# Tuning a minibinder against bis(5'-adenosyl)-triphosphatase

The target, a eukaryotic bis(5'-adenosyl)-triphosphatase: MYHFGRNIISKSQVFYETLSSYCLVNLKPLVPGHVLIVSKNKTDRVMNLTVEETTDLWLTARKVAEKLEPYYKASAFTFAIQDGKDAGQTVPQVHIHVIPRTPRDIEPNDKVYKMLEDEERKARTLDEMSNEAEELRKLFD

The starting design, a 66-residue minibinder: SVDVEELDNLPDEIQELLLEVKEYRIEGKHPKKEAAAIKRLRELMAEEGNERAEEIIELAKNQSTQ

Structure prediction before any mutation:
Amino acid sequence: MYHFGRNIISKSQVFYETLSSYCLVNLKPLVPGHVLIVSKNKTDRVMNLTVEETTDLWLTARKVAEKLEPYYKASAFTFAIQDGKDAGQTVPQVHIHVIPRTPRDIEPNDKVYKMLEDEERKARTLDEMSNEAEELRKLFD
Amino acid sequence: SVDVEELDNLPDEIQELLLEVKEYRIEGKHPKKEAAAIKRLRELMAEEGNERAEEIIELAKNQSTQ
């Protein structure tokens, strides 16, 4: 099993993994293809990652975005880290939000950051998550 | 209380059932499957001599939706 703070995560929701990071489909995506790149380090702060862990995390996010762009027909990405509780971090483990963007999907654009803090978003089903993870795995070989 | 990282030391079948309990609980549409998974968890943890079975099951039921 994988860990995301105190949450136990099924491998059925994970679509890509490196030595120090794993990639997770989102239970409550803001838009299609909103995924998480999670550091395997249990620390809650970016500054407590090693150089190698930090590099791996961002290179993984970059690689994931390259694959998601054609799949979700995105024209841009929002990458966001909420580093620490006062920045809106609700799960105390370092993760990057990778959010595919299309024209006028969120208006005004800055609302995307407020929406990340909204806990009342509707969750999707386990089958929807597993199916997306299975499709996304195909993008990486 | 039980630390979630301690769950990694449990046998694979127990770990899979804990994940199933979490998932059935979150969806809320599988009461028979949830009950069967909990019953099997109790059986397996008793065979392991694990005295913390109910704490571990409760942890799985209370997992967040993040």

The site centres on the target's N-terminal stretch, M1 to S10, with L27, K42 and L126 around it. The binder meets it with its first two helices and its C-terminal tail. All structures and outcomes here are computed predictions about that interface, not measurements. Each variant is made from, and compared with, the incumbent, the best design so far.

## Q15->H and L18->K

In the binder's second helix, Q15 rests against target M1 and L18 grazes target I8. Replacing both gives a large predicted regression, so the starting design stays. No reliable bound structure emerges, and neither replacement can be singled out.

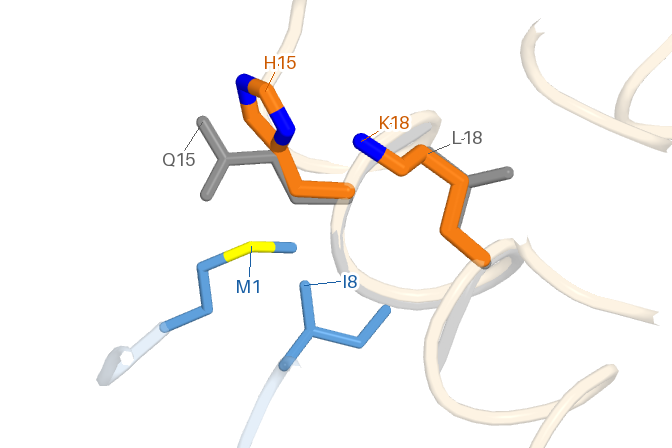
Q15->H and L18->K laid onto the earlier pose near target M1 and I8, with old side chains gray, new ones orange and target residues blue. Each close-up shows one of several predicted models, with close polar atoms joined by dashes; some don't hold up in repeat predictions, and the text doesn't count them.

## D8->N

D8, in the binder's first helix, touches and hydrogen-bonds to target H3. Should D8->N be adopted, the target is expected to be held far more weakly. The binder cannot be placed with confidence. Asparagine keeps aspartate's shape but drops its charge, which suggests the charge matters.

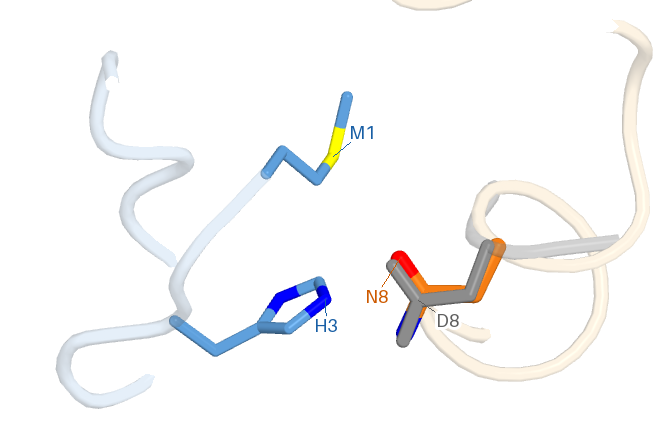
D8->N laid onto the earlier pose, beside target M1 and H3.

## D8->V and K22->N

Binder D8 pairs with target H3, while K22, in the second helix, hydrogen-bonds to the backbone of target I8. When both replacements are introduced, predicted binding is greatly weakened. The complex is uncertain, but valine's side chain cannot hydrogen-bond and asparagine may lack lysine's reach.

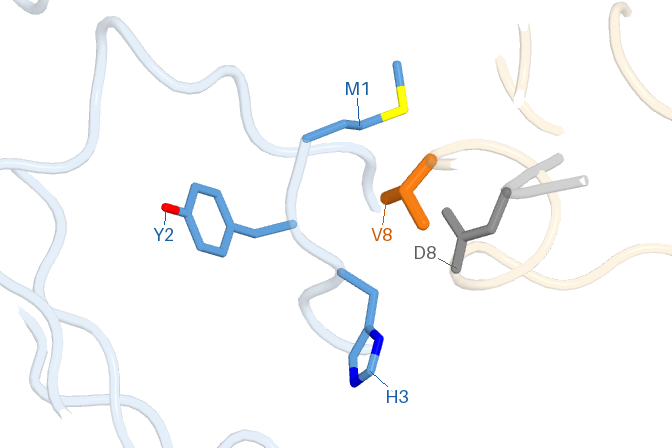
D8->V with target M1, Y2 and H3.

## L59->M

L59, in the binder's fourth helix, only brushes target R6. Engineered into the incumbent, L59->M roughly preserves predicted binding and is not kept. The methionine finds no steady contact, and binder E27 loses its hydrogen bond to the backbone of target L126. This peripheral position seems to tolerate a similar side chain.

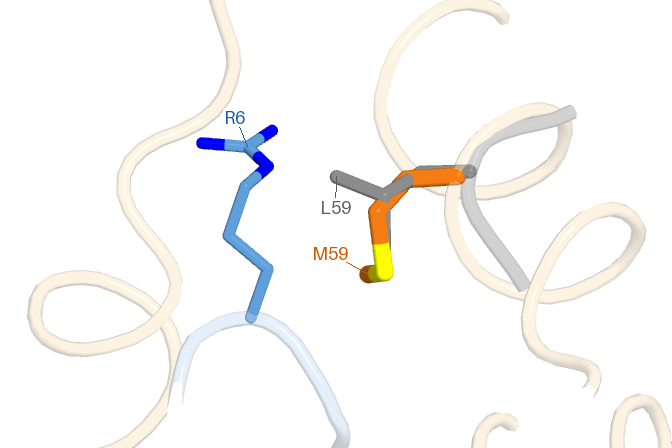
L59->M beside target R6.

## K22->L

Here binder K22, which bonds to the backbone of target I8, changes alone. Swapping in leucine is predicted to leave a far weaker binder, with no dependable placement. Leucine has no amine to offer a backbone carbonyl, so the lost hydrogen bond is a likely cause.

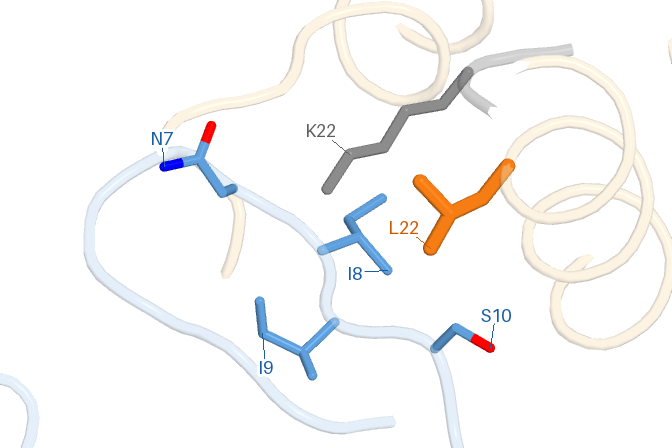
K22->L with target N7, I8, I9 and S10.

## E23->H

E23, in the binder's second helix, lies against target L126. In the predictions, E23->H appears to boost binding greatly, and this variant becomes the incumbent. The histidine still touches L126, while binder E27 shifts its packing from target L126 to T125. A largely neutral ring may suit a leucine neighbour better than a carboxylate does, though the contacts hardly explain so large a gain.

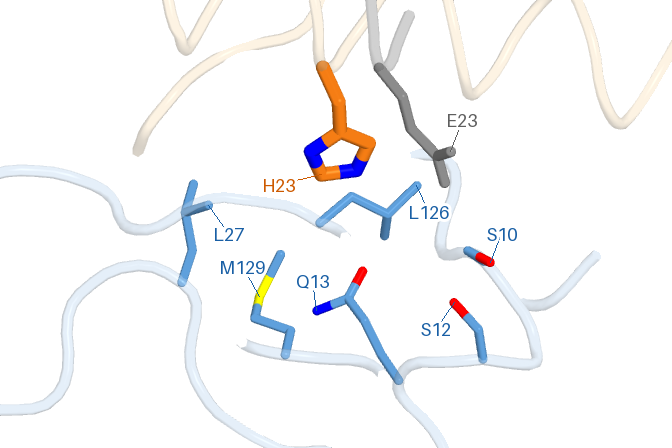
E23->H among target S10, Q13, L126 and M129.

## L59->K and Q66->R

Binder L59 skims target R6, and the terminal Q66 makes a backbone hydrogen bond to target N7. The pair marks a steep computed regression from the incumbent, with no trustworthy complex. Added positive charge near target R6 could be unwelcome, but either replacement may be responsible.

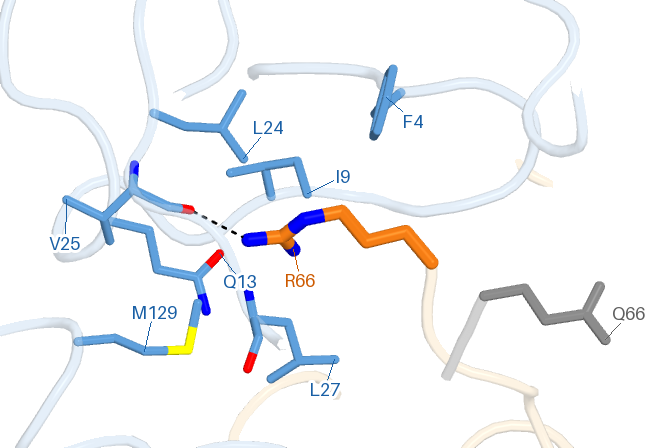
Q66->R near target I9, Q13, L24 and L27.

## L7->M and L18->V

L7, in the binder's first helix, leans on target M1, and binder L18 lightly touches target I8. Should both replacements be adopted, the modelled hold on the target will be far weaker. The binding arrangement is unresolved. Reshaping these leucines might disturb how the binder's own helices pack.

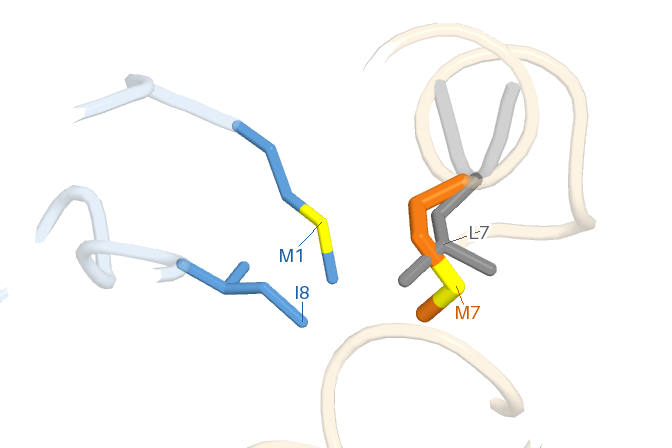
L7->M beside target M1 and I8.

## E5->R and L19->Y

Binder E5, in the first helix, forms a salt bridge with target K42. L19, in the second, nestles against target M1, I8, I9 and S10. When both are replaced, predicted binding falls sharply, and no convincing fit is found. Arginine may repel K42, and tyrosine may be too bulky for the leucine's niche.

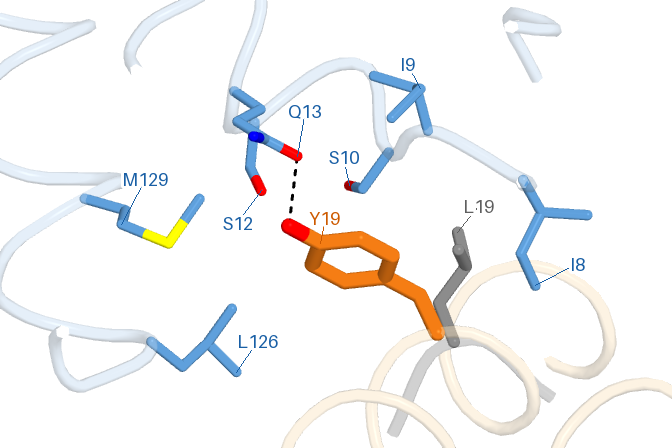
L19->Y with target I8, I9, S10 and Q13.

## D8->N and H23->M

Binder D8 bonds to target H3, and binder H23 touches target L126. Engineered into the incumbent, these replacements greatly loosen predicted binding and leave the placement in doubt. D8->N was enough to do that in the starting design, so this says little about methionine.

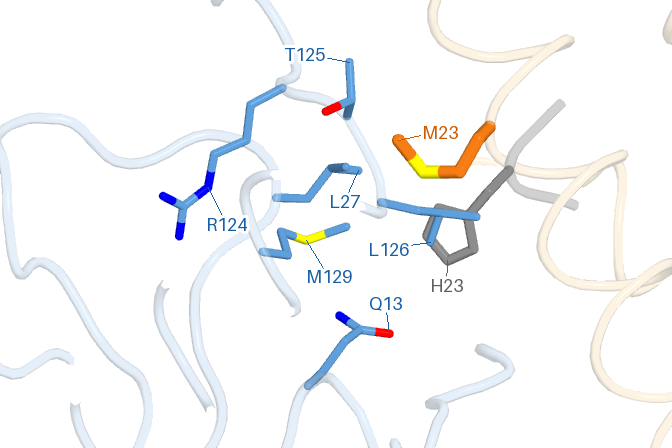
H23->M near target T125, L126 and M129.

## L18->M and E27->R

Binder L18 grazes target I8. Further along the second helix, E27 touches target T125 and hydrogen-bonds to the backbone of L126. Swapping in this pair is expected to leave a much weaker binder. No reliable structure shows why, but arginine could not accept a backbone hydrogen bond as glutamate can.

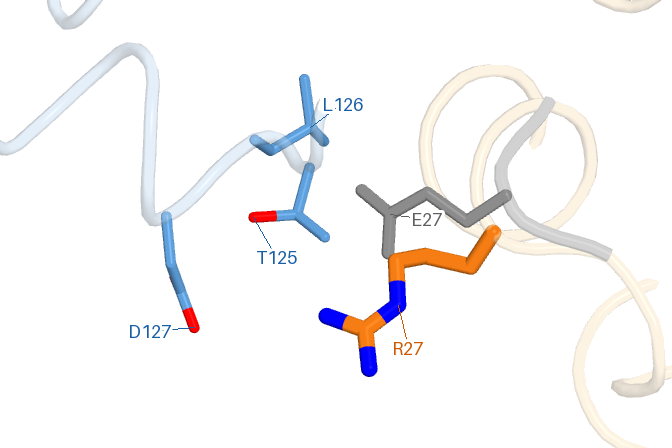
E27->R beside target T125, L126 and D127.

## S64->N and T65->E

In the incumbent's tail, S64 only brushes target N7, and T65 just reaches target L27 and K28. By computation, the two replacements appear to boost binding, and both are carried forward.

Binder N64 makes a backbone hydrogen bond to target N7, while E65 settles against target N7, I9 and L27 and hydrogen-bonds to Q13. Elsewhere, binder V2 and Q66 gain hydrogen bonds to target R6 and R121 respectively, and binder Q15 loses one to target M1. A better-anchored tail probably explains the gain, though neither replacement is tested alone.

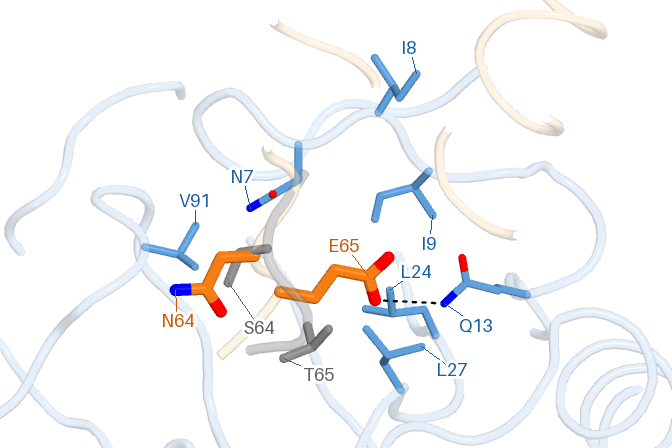
T65->E and S64->N near target N7, I9, Q13 and L27, with the old binder laid onto the new pose.

## E5->D and L19->G

Binder E5 pairs with target K42, and binder L19 covers target I8, I9 and S10. This variant is a major predicted regression, without a credible bound arrangement. Aspartate keeps the charge but may fall short of K42, while glycine removes the hydrophobic side chain and tends to destabilize helices.

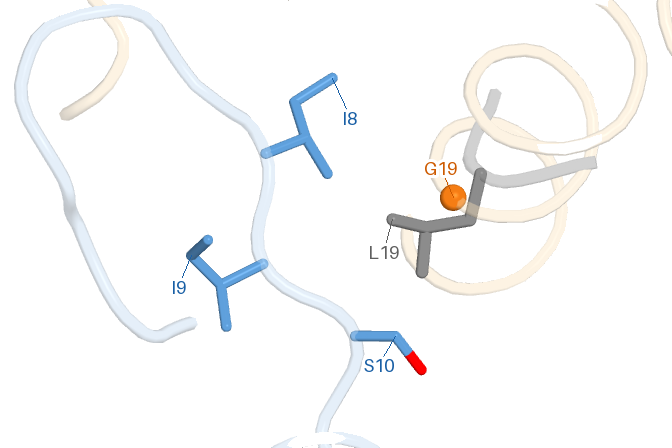
L19->G against target I8, I9 and S10.

## Q15->S and E27->D

Binder Q15 contacts target M1, and binder E27 engages target T125 and the L126 backbone. Should both be shortened, the target is predicted to be held much more weakly. The binder's position becomes uncertain, perhaps because one or both side chains no longer reach their partners.

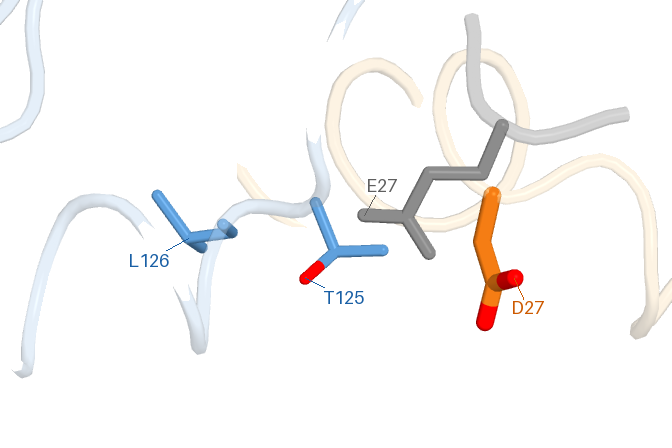
E27->D beside target T125 and L126.

## K22->L and N64->S

Binder K22 bonds to the backbone of target I8, and N64 bonds through its own backbone to target N7. When leucine and the original serine are introduced, modelled binding is severely weakened, with no clear docking. This echoes K22->L alone, suggesting that binder H23 and E65 cannot make up for the lysine.

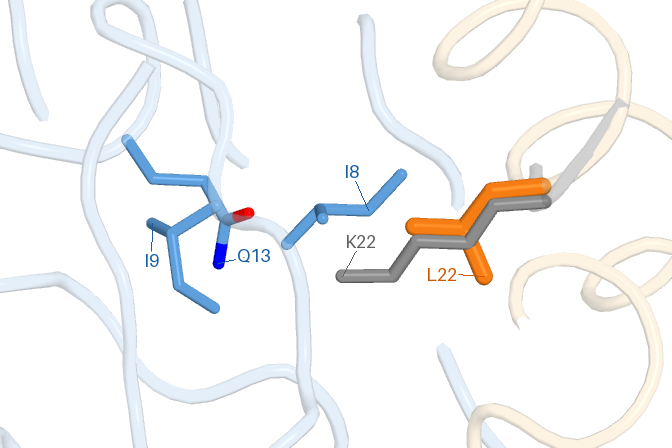
K22->L laid onto the earlier pose, near target I8, I9 and Q13.

## L19->M and H23->Y

Binder L19 sits on target I8, I9 and S10, and binder H23 on target L126. Engineered into the incumbent, the pair loosens predicted binding. Yet the methionine keeps those partners and adds target M1, while the tyrosine touches target S10, L126 and M129 and hydrogen-bonds to Q13. The contacts do not explain the loss, a reminder that touching more need not mean fitting better.

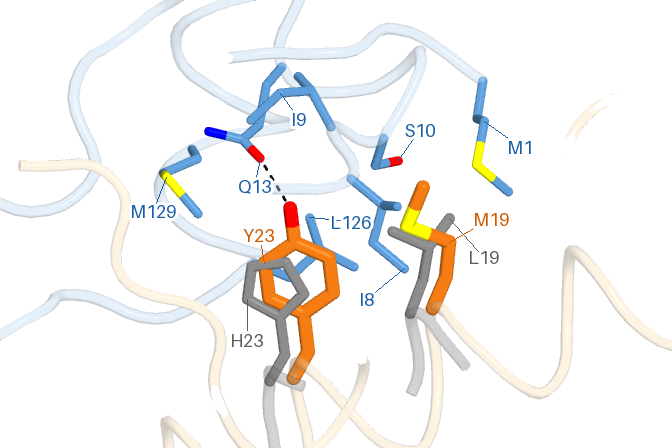
L19->M and H23->Y among target M1, I8, S10, Q13, L126 and M129.

## A53->P and L59->I

In the binder's fourth helix, A53 has no steady target contact and L59 skims target R6 and I8. In the predictions, this pair appears to boost binding, and it joins the incumbent. P53 likewise has no steady contact, and I59 only brushes R6. Binder E65 gains a backbone hydrogen bond to target N7, while binder V2 loses its own to target R6. The contacts give no clear reason, though a reshaped helix might seat the tail better.

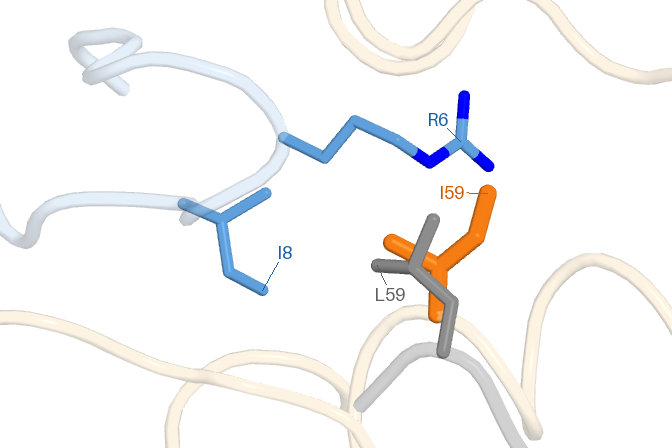
L59->I beside target R6 and I8.

## E5->L and E65->L

Binder E5 makes the salt bridge to target K42, while E65 touches target I9 and L27 and hydrogen-bonds to N7 and Q13. Swapping in two leucines is predicted to leave a far weaker binder, so the incumbent stays. L5 lies against target H3 and K42, L65 retains only target L27, and binder Q63 gains contact with target I8. Hydrophobic contact apparently does not repay the lost polar bonds.

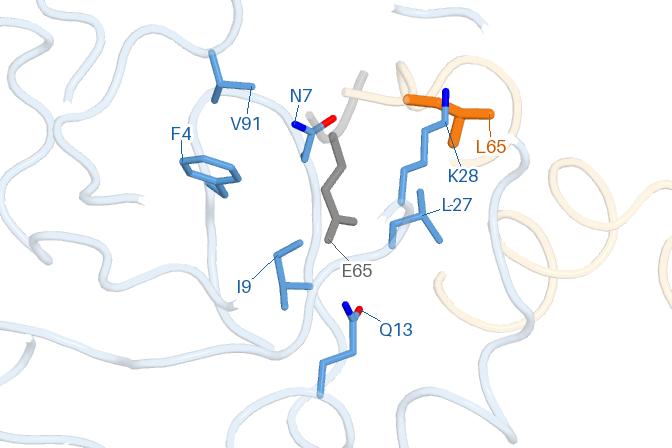
E65->L among target N7, I9, Q13 and L27.

## The best design

The best design carries E23->H, A53->P, L59->I, S64->N and T65->E. It has a confidently modelled interface and is predicted to bind far better than the start.

Its sequence: SVDVEELDNLPDEIQELLLEVKHYRIEGKHPKKEAAAIKRLRELMAEEGNERPEEIIEIAKNQNEQ

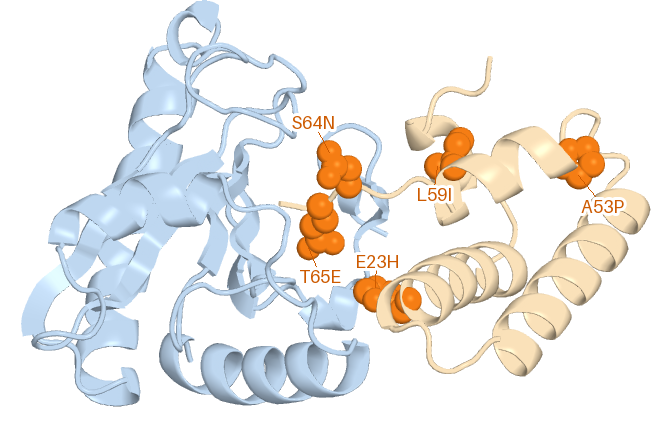
The final complex, with the target pale blue, the binder pale orange and side chains that differ from the start as orange spheres.

## What this target wants

The clearest evidence comes from single replacements. The predictions favor aspartate at binder position 8 for target H3, lysine at 22 for the backbone of target I8, and histidine over glutamate at 23 against target L126.

Paired replacements are less decisive, but point to leucine at 19 against target I8 to S10, and to glutamates at 5 for target K42 and at 27 for the target's L126 backbone. In the tail, where binder Q63 bonds to the backbone of target R6 and I8, the predictions favor N64 with E65, reaching target N7 and Q13. Binder P53 with I59 is also favored, probably indirectly.

The predictions argue against neutralizing D8 or removing K22 and, more tentatively, against shortening the interface glutamates, changing their charge or resizing L19. This site seems to reward precisely placed polar groups around a snug hydrophobic contact.